Nanobody mutations against a tetratricopeptide repeat protein

The target is a tetratricopeptide repeat protein from a Bryobacterales bacterium.

Target sequence: MAPLNETPRSAVQWHSAAMEELESGHIEDALRSLRRAVEIDPRAWRAWNDLGVVLEALGNRRDAVHCYGRALRAAPDAEEPRRNLMLLALGLSLERSLEMAPPRGNRALLATAR

Starting nanobody, numbered sequentially along the chain: QVQLVESGGGLVQAGGSLRLSCAASGITFNIYILAWYRQDPGKQRALVARIFRQGITIYDDSVKGRFTISRDNAKNTVHLQMNSLKPEDTAVYYCNAQLSTYYRGYWGQGTQVTVSS

Predicted complex (target, then binder):
């Protein structure tokens, strides 16, 4: 038997598996794979950021904020997790402003992705 | 298998309008950042408009106020409404989908927009 196929998966391999799982629509598998990636390598800022993206899209905003924060701690100069945090905060602020304003026309269209 | 298919291009007179559409399949559409790029002959593709998953949009300065990007997650489509078209808007327009901006993501094959005087 060729033992090379029995090597434990690395963080990069788990991250790649998650991307393939997302492409196949297997979101729950992708979440598990991304969690394994960041468990194995807590400094993998792109894996943290991508985990946050998936969690945000599923509505788990608290865990998404945590993941983006971990990405920034691992890579303070990374623009993507900083932008994701900013856009998440801005989107939530816009939703609250639209809910507090009188209903006039298309403001609900600004609250979420269409 | 991921596919992005653009439509809605064509020939239009200056001052006219076009609506580009891009239909996506093979991805979990709502988690992607969507964008329109354009390419002039001999140049690299340039960002025209981007819509983030949170609904926030950005535009190249040359198209602000004339172009509007929108997405329909229920139909897996992204659109570019192009108003007040100018001859300088003549280009091949490409749809793009990225999970994050540090990936090149997926690209459509492009649709030609030609604006005549």
């Amino acid at each position: 038997m060729a033992p090379l196929n029995e090597t434990p998966r690395s963080a990069v391999q788990w991250h790649s598996a998650a991307m393939e799982e997302l492409e196949s629509g297997h979101i729950e598998d992708a979440l598990r794979s991304l969690r394994r990636a960041v468990e194995i390598d807590p400094r993998a800022w792109r894996a943290w950021n991508d985990l946050g993206v998936v969690l945000e899209a599923l509505g788990n905003r608290r865990d998404a904020v945590h993941c983006y924060g971990r990405a920034l701690r691992a890579a303070p100069d990374a623009e993507e997790p900083r932008r994701n945090l900013m856009l998440l905060a801005l989107g939530l602020s816009l939703e609250r402003s639209l809910e507090m304003a009188p209903p006039r026309g298309n403001r609900a269209l600004l609250a979420t992705a269409r | 298998q991921v596919q992005l298919v653009e439509s809605g291009g064509g020939l239009v007179q200056a001052g006219g309008s076009l609506r580009l559409s891009c239909a996506a399949s093979g991805i979990t559409f709502n988690i992607y950042i969507l964008a329109w790029y354009r390419q002039d002959p001999g140049k690299q593709r340039a960002l025209v408009a981007r819509i983030f998953r949170q609904g926030i949009t950005i535009y190249d300065d040359s198209v602000k106020g004339r172009f509007t990007i929108s997405r329909d997650n229920a139909k897996n489509t992204v659109h570019l409404q192009m108003n007040s078209l100018k001859p300088e808007d003549t280009a091949v327009y490409y749809c793009n989908a990225q999970l994050s901006t540090y990936y090149r993501g997926y690209w459509g094959q492009g649709t030609q927009v030609t604006v005549s005087s």

Every structure and binding effect described here is a computational prediction, not a measurement.

What happens when the nanobody's CDR3 takes tyrosine 102 to isoleucine and tyrosine 103 to phenylalanine? Predicted binding is much weaker than for the starting design, the initial reference. Tyr102 lies against the target's Trp45, Arg46 and Glu80 and hydrogen bonds to Asn49, Asp50 and the Arg46 backbone, while Tyr103 bonds to the target's His15 and Asp50. Neither replacement has a hydroxyl to serve this polar patch, which may be why the mutant has no reliable pose.

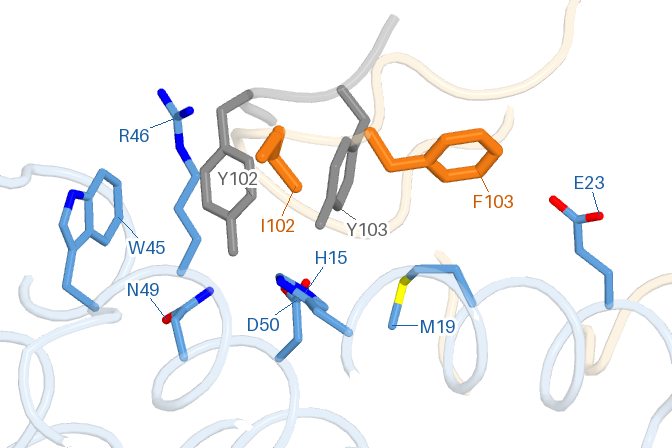
Positions 102 and 103 mutated to isoleucine and phenylalanine, overlaid on the reference pose near target His15, Trp45 and Asp50, with old side chains gray, new ones orange and target residues blue. Throughout, dashed lines are the polar contacts of just the one model drawn; the discussion ignores those that don't recur across predictions.

How do threonine 28 to proline in CDR1 and tyrosine 106 to asparagine in CDR3 fare? The pair is predicted to be beneficial and becomes the reference. Thr28's hydrogen bond to the backbone of target Leu22 disappears, and Asn106 only grazes target Glu23, to which Tyr106 was bonded. These losses do not explain the gain, though proline may stiffen its loop usefully.

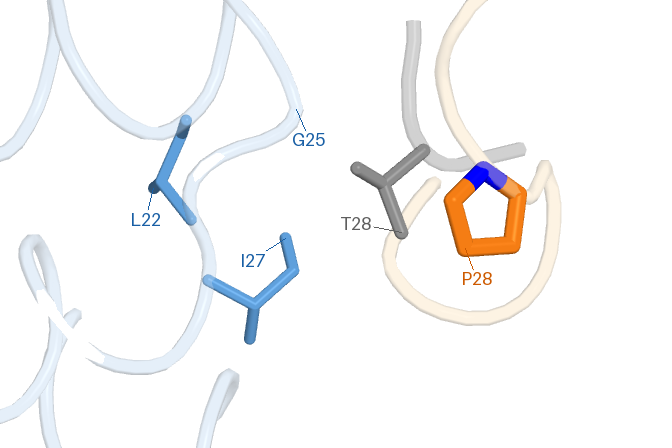
Threonine 28 to proline beside target Leu22, Gly25 and Ile27.

What about phenylalanine 52 to leucine in CDR2 with threonine 101 to serine in CDR3? This mutant is predicted to bind much more weakly. Leu52 still meets target Arg83 but, unlike the larger ring, misses Leu87. Ser101 keeps threonine's hydrogen bonds to target Glu80 while losing the packing there and the bond to Arg83. The nanobody's Arg53 gains a salt bridge to target Glu56, but its Asn30, Gln54 and Ser100 lose hydrogen bonds.

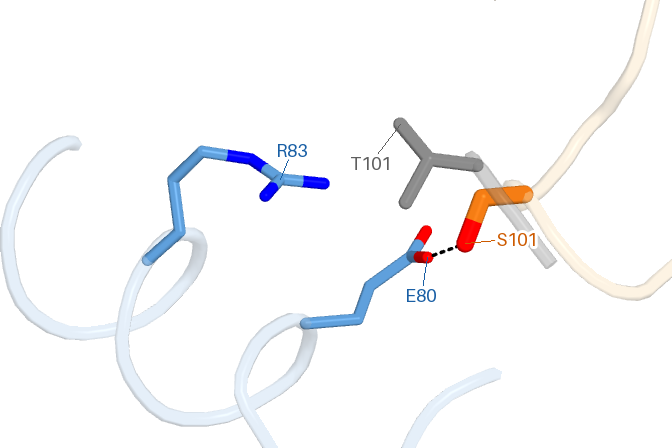
Threonine 101 to serine with target Glu80 and Arg83.

How does CDR3 respond to threonine 101 to serine, tyrosine 102 to tryptophan and arginine 104 to proline? Together they are predicted to be harmful. Ser101 again lets go of target Arg83. Trp102 extends its packing to target Asn49 and still bonds to Asp50, but lacks tyrosine's bonds to Asn49 and the Arg46 backbone. Position 104 has no lasting contact either way, so any cost of proline may lie in loop shape.

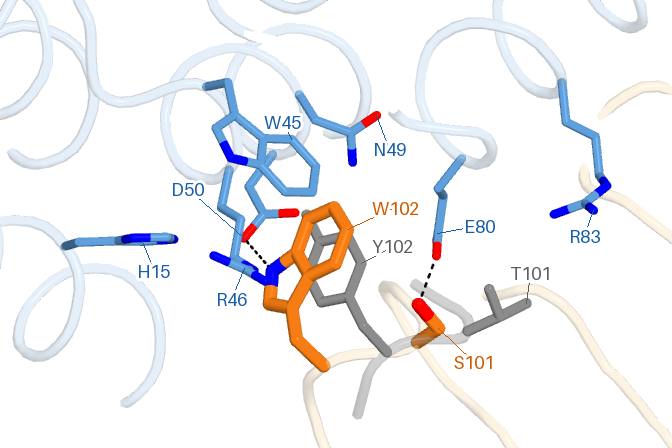
Tyrosine 102 to tryptophan and threonine 101 to serine among target Trp45, Asp50 and Glu80.

What if isoleucine 58 to asparagine in CDR2 joins phenylalanine 52 to leucine and threonine 101 to serine? Predicted binding is weaker than the reference's. Leu52 and Ser101 give up the same contacts with target Leu87 and Arg83 as before. The drop is smaller than with those two alone, but neither residue at 58 steadily touches the target, so contacts cannot say why.

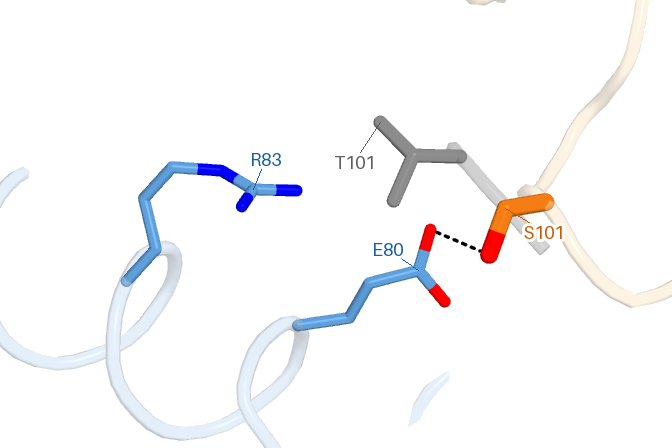
Target Glu80 and Arg83 beside threonine 101 to serine.

What do glutamine 54 to proline and threonine 57 to aspartate do in CDR2? They are predicted to be strongly deleterious, leaving no dependable pose. Gln54 hydrogen bonds to target Glu56 and rests on Leu87 and Leu88, whereas Thr57 has no lasting contact. Proline cannot donate that bond and may also bend the loop.

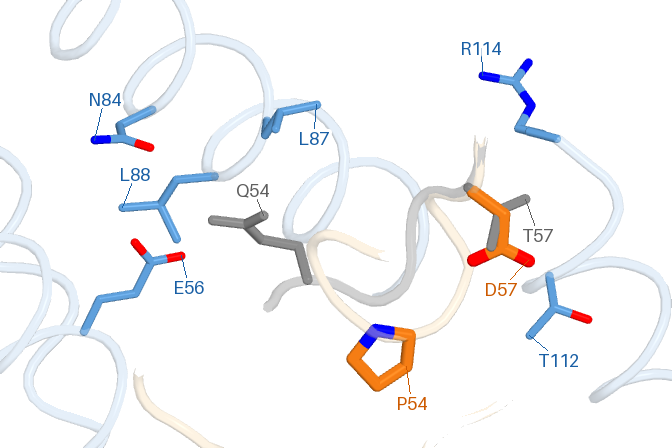
Glutamine 54 to proline and threonine 57 to aspartate, overlaid on the reference pose near target Glu56, Asn84 and Leu87.

And glutamine 54 to aspartate with tyrosine 102 to phenylalanine? Predicted binding is far weaker, with no convincing placement on the target. Aspartate would bring a negative charge toward target Glu56, and phenylalanine lacks the hydroxyl that suits target Asn49 and Asp50. Either could be responsible.

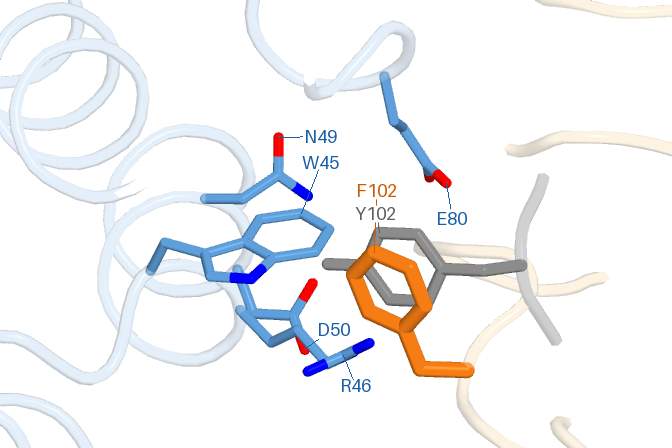
Tyrosine 102 to phenylalanine near target Trp45, Asn49 and Asp50.

What follows from isoleucine 56 to leucine in CDR2 and tyrosine 103 to proline? The combination is predicted to be very harmful, and the model cannot place it with confidence. Ile56 sits against target Leu87 and Leu90, and Tyr103 against target Met19 and Asp50. Leucine preserves the hydrophobic character, so proline's constraint on the CDR3 backbone is the likelier cause.

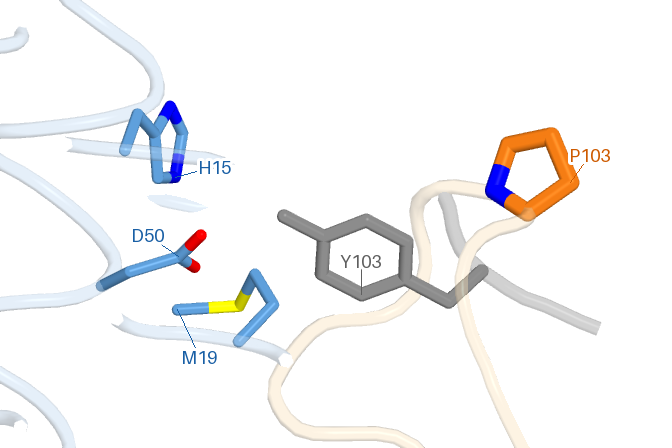
Tyrosine 103 to proline with target His15, Met19 and Asp50.

How do phenylalanine 52 to leucine, threonine 101 to serine and tyrosine 102 to tryptophan combine? The mutant is predicted to be roughly neutral, and the reference stays. Trp102 spreads across target Trp45, Arg46, Asn49, Asp50 and Glu80, while the nanobody's Gln54 trades target Glu56 for Asn84. Since the first two mutations alone are predicted to be very harmful, tryptophan makes up the difference here, perhaps through its broader ring.

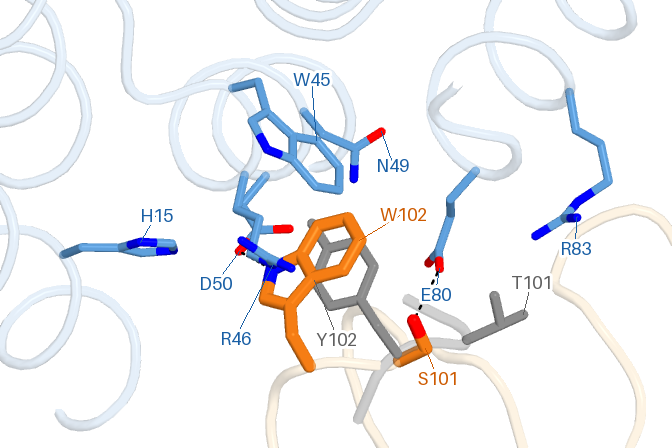
Tryptophan replacing Tyr102 and serine replacing Thr101 near target Arg46, Asp50 and Glu80.

What comes of isoleucine 58 to threonine with asparagine 106 to tyrosine? Predicted binding is weaker. Tyr106 regains its hydrogen bond and packing with target Glu23, position 58 stays out of steady contact, and the nanobody's Asn30 loses its bond to the backbone of target Ala57. A restored contact does not guarantee a better design.

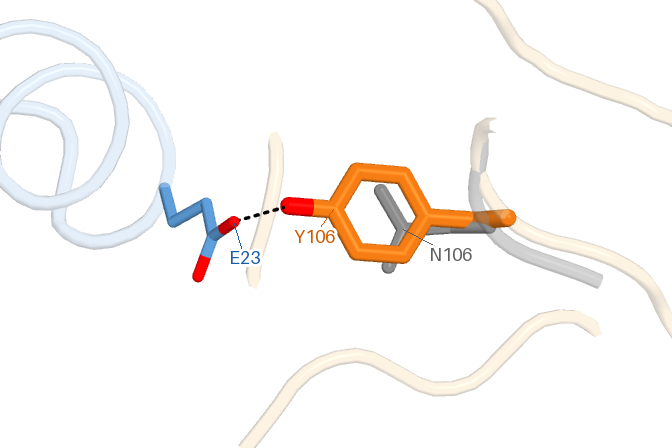
Asparagine 106 to tyrosine next to target Glu23.

What about phenylalanine 52 to leucine, tyrosine 102 to tryptophan and tyrosine 103 to serine? Predicted binding is stronger, making this mutant the reference. Leu52 keeps contact with target Arg83, Trp102 covers the patch around target Trp45 and Asp50, and Ser103 only brushes target Met19 and Asp50. The nanobody's Arg53 forms its salt bridge with target Glu56, and Gln54 switches to target Asn84. A small residue at 103 may give tryptophan room, but this mutant also differs from the neutral one in keeping Thr101.

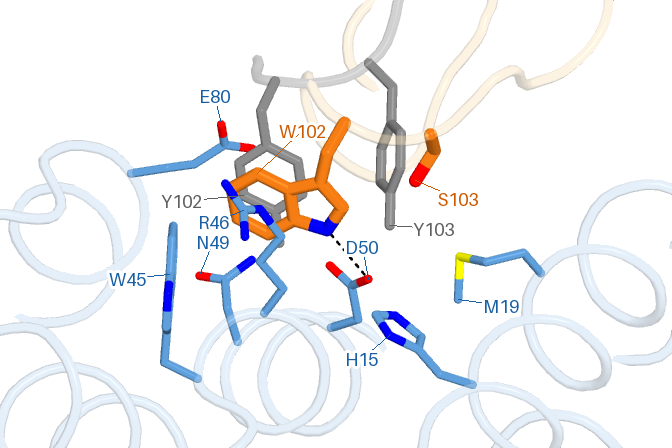
Tyrosine 102 to tryptophan and tyrosine 103 to serine near target Met19, Trp45 and Asp50.

How does CDR1 take isoleucine 31 to valine and isoleucine 33 to phenylalanine? These mutations are predicted to be strongly deleterious. Val31 still touches target Ala57, and Phe33 presses on target Glu80, which isoleucine hardly reached. However, the nanobody's Val2 and Gly105 lose contact with target Ser24 and Glu23, respectively, suggesting that the bulky ring may shift the fit.

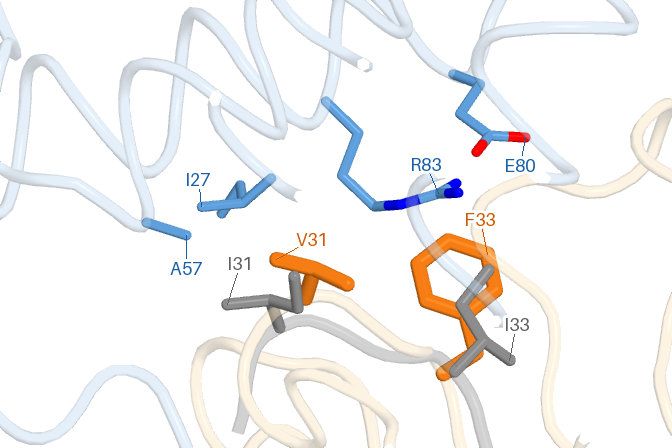
Isoleucine 31 to valine and isoleucine 33 to phenylalanine with target Ala57 and Glu80.

What is the effect of leucine 99 to glutamine and threonine 101 to asparagine in CDR3? Predicted binding is much weaker, and no trustworthy pose emerges. Leu99 nestles among target Met19, Leu22, Asp50, Val53 and Val54, a largely hydrophobic patch that a polar amide probably suits poorly. Asparagine may also disturb the hydrogen bonds from Thr101 to target Glu80.

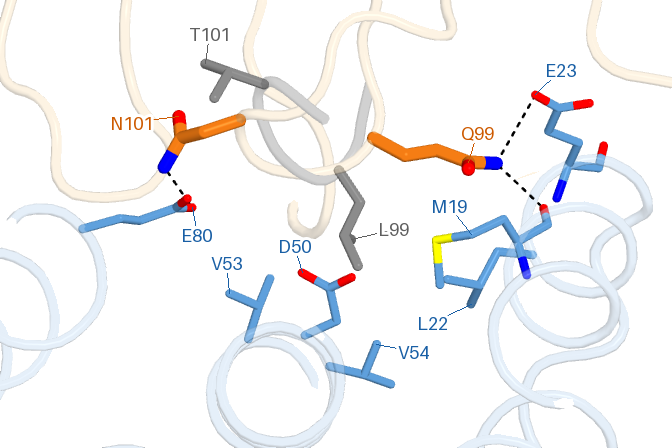
Leucine 99 to glutamine and threonine 101 to asparagine near target Met19, Val53 and Glu80.

What happens with leucine 99 to proline, tryptophan 102 to tyrosine and arginine 104 to proline? The set is predicted to be very harmful and yields no reliable complex. It removes Leu99 from its hydrophobic patch and Arg104 from the salt bridge it now makes with target Glu23. Tyrosine served at 102 in earlier references, so the prolines are the likelier problem.

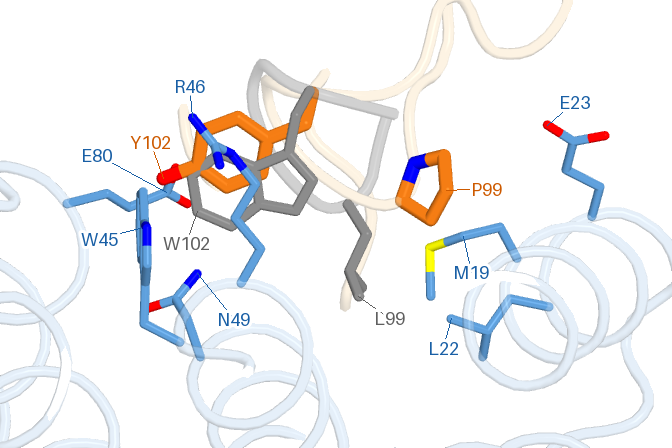
Tryptophan 102 to tyrosine and leucine 99 to proline near target Met19, Leu22 and Trp45.

And tryptophan 102 to asparagine with glycine 105 to asparagine? Predicted binding is far weaker. Asn102 merely skims target Arg46, leaving tryptophan's patch uncovered, and Asn105 lacks glycine's backbone bond to target Glu23. The nanobody's N terminus picks up bonds to Glu23, apparently without compensating.

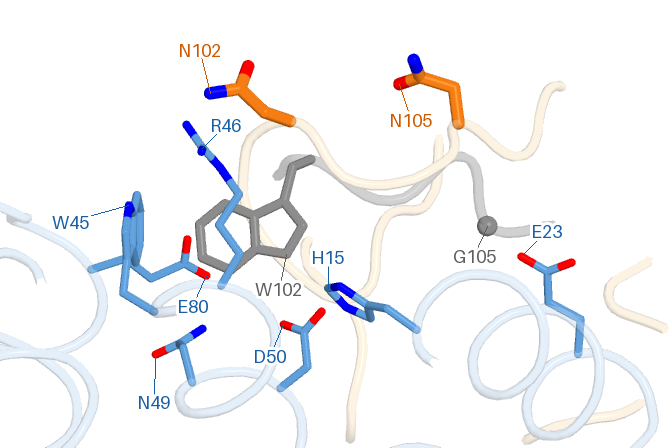
Asparagine replacing Trp102 and Gly105 near target Glu23, Arg46 and Asp50.

How do tyrosine 32 to asparagine and isoleucine 33 to alanine in CDR1 fare with leucine 99 to phenylalanine? The mutant is predicted to bind more weakly. Phe99 keeps leucine's partners, but Asn32 loses tyrosine's bond to the backbone of target Leu22, and Ala33 loses a faint touch on target Glu80. The nanobody's Ser100 and Thr101 also lose hydrogen bonds, perhaps because the larger ring nudges CDR3.

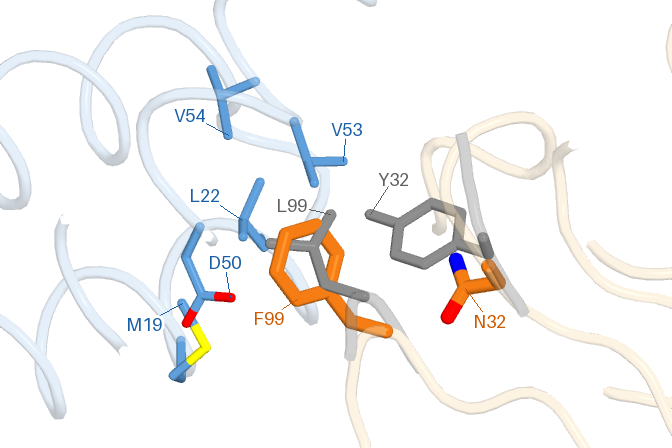
Leucine 99 to phenylalanine and tyrosine 32 to asparagine beside target Met19, Leu22 and Val53.

What do arginine 53 to lysine and leucine 99 to arginine bring? They are predicted to be severely deleterious, with the pose left uncertain. Arg53 lies on target Val53 and engages both Glu56 and Asn84, a span lysine may not match. Arginine at 99 would push a charge into mostly nonpolar surroundings.

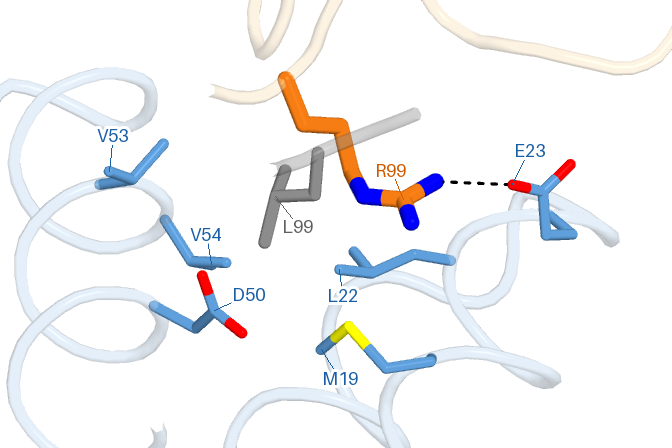
Leucine 99 to arginine among target Met19, Leu22 and Val53.

What about tyrosine 32 to tryptophan with tryptophan 102 to glutamine? Predicted binding is much weaker, and the mutant cannot be placed reliably. Trp32 lacks the hydroxyl for bonding to the backbone of target Leu22, and Gln102 offers no broad ring to target Trp45 and Arg46. Either loss may matter.

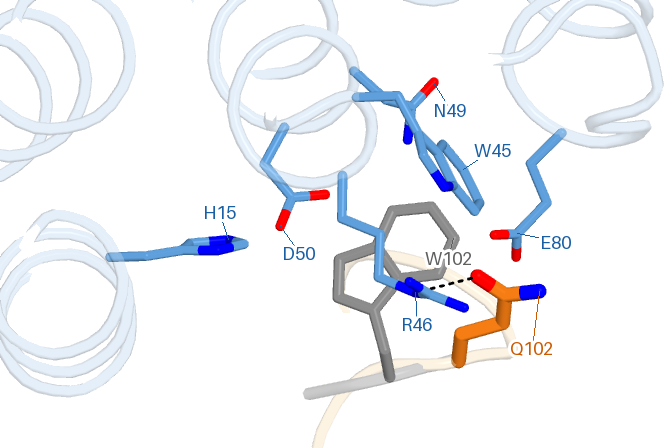
Tryptophan 102 to glutamine near target Trp45, Arg46 and Asp50.

What results from leucine 34 to methionine in CDR1 and threonine 101 to serine? The pair is predicted to be helpful and becomes the reference. Position 34 makes no steady target contact, so methionine would act indirectly. Ser101 keeps the bonds to target Glu80, and Thr101 had already lost target Arg83 in this background, which may make serine cheaper than before. The nanobody's Ser100 and Asn106 gain bonds to target Asn49 and Glu23, respectively, while its Val2 loses target Ser24 and its Gly105 loses target Glu23.

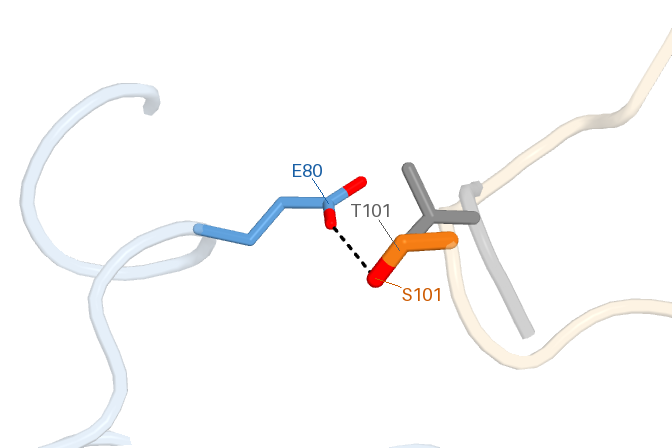
Threonine 101 to serine beside target Glu80.

This last mutant is the best overall, carrying Pro28, Met34, Leu52, Ser101, Trp102, Ser103 and Asn106. Its modelled interface is confident, and its predicted binding is much stronger than the starting nanobody's.

Final sequence: QVQLVESGGGLVQAGGSLRLSCAASGIPFNIYIMAWYRQDPGKQRALVARILRQGITIYDDSVKGRFTISRDNAKNTVHLQMNSLKPEDTAVYYCNAQLSSWSRGNWGQGTQVTVSS

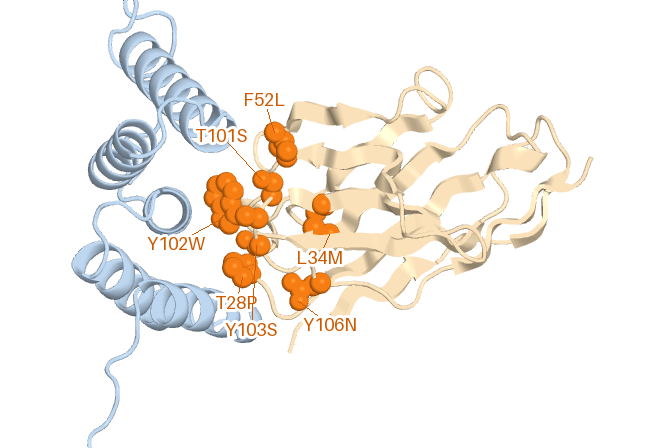
The final complex, with the target pale blue, the nanobody pale orange and side chains that differ from the start as orange spheres.

What does this target want from a binder? The predictions favor a CDR3 with hydrophobic leucine at 99 against target Met19 and Leu22, small hydroxyl side chains at 100 and 101 for target Asn49, Asp50 and Glu80, and a large hydrogen-bonding aromatic at 102, preferably tryptophan, over target Trp45 and Arg46. Position 103 can shrink to serine, while Arg104 and Asn106 meet target Glu23. In CDR2 they favor arginine at 53 for target Glu56 and glutamine at 54 for target Asn84 and Leu87.

They disfavor polar or charged residues at 99, smaller side chains at 102, aspartate or proline at 54, and proline at 99, 103 or 104. Because these mutations always come with others, each warning remains an inference.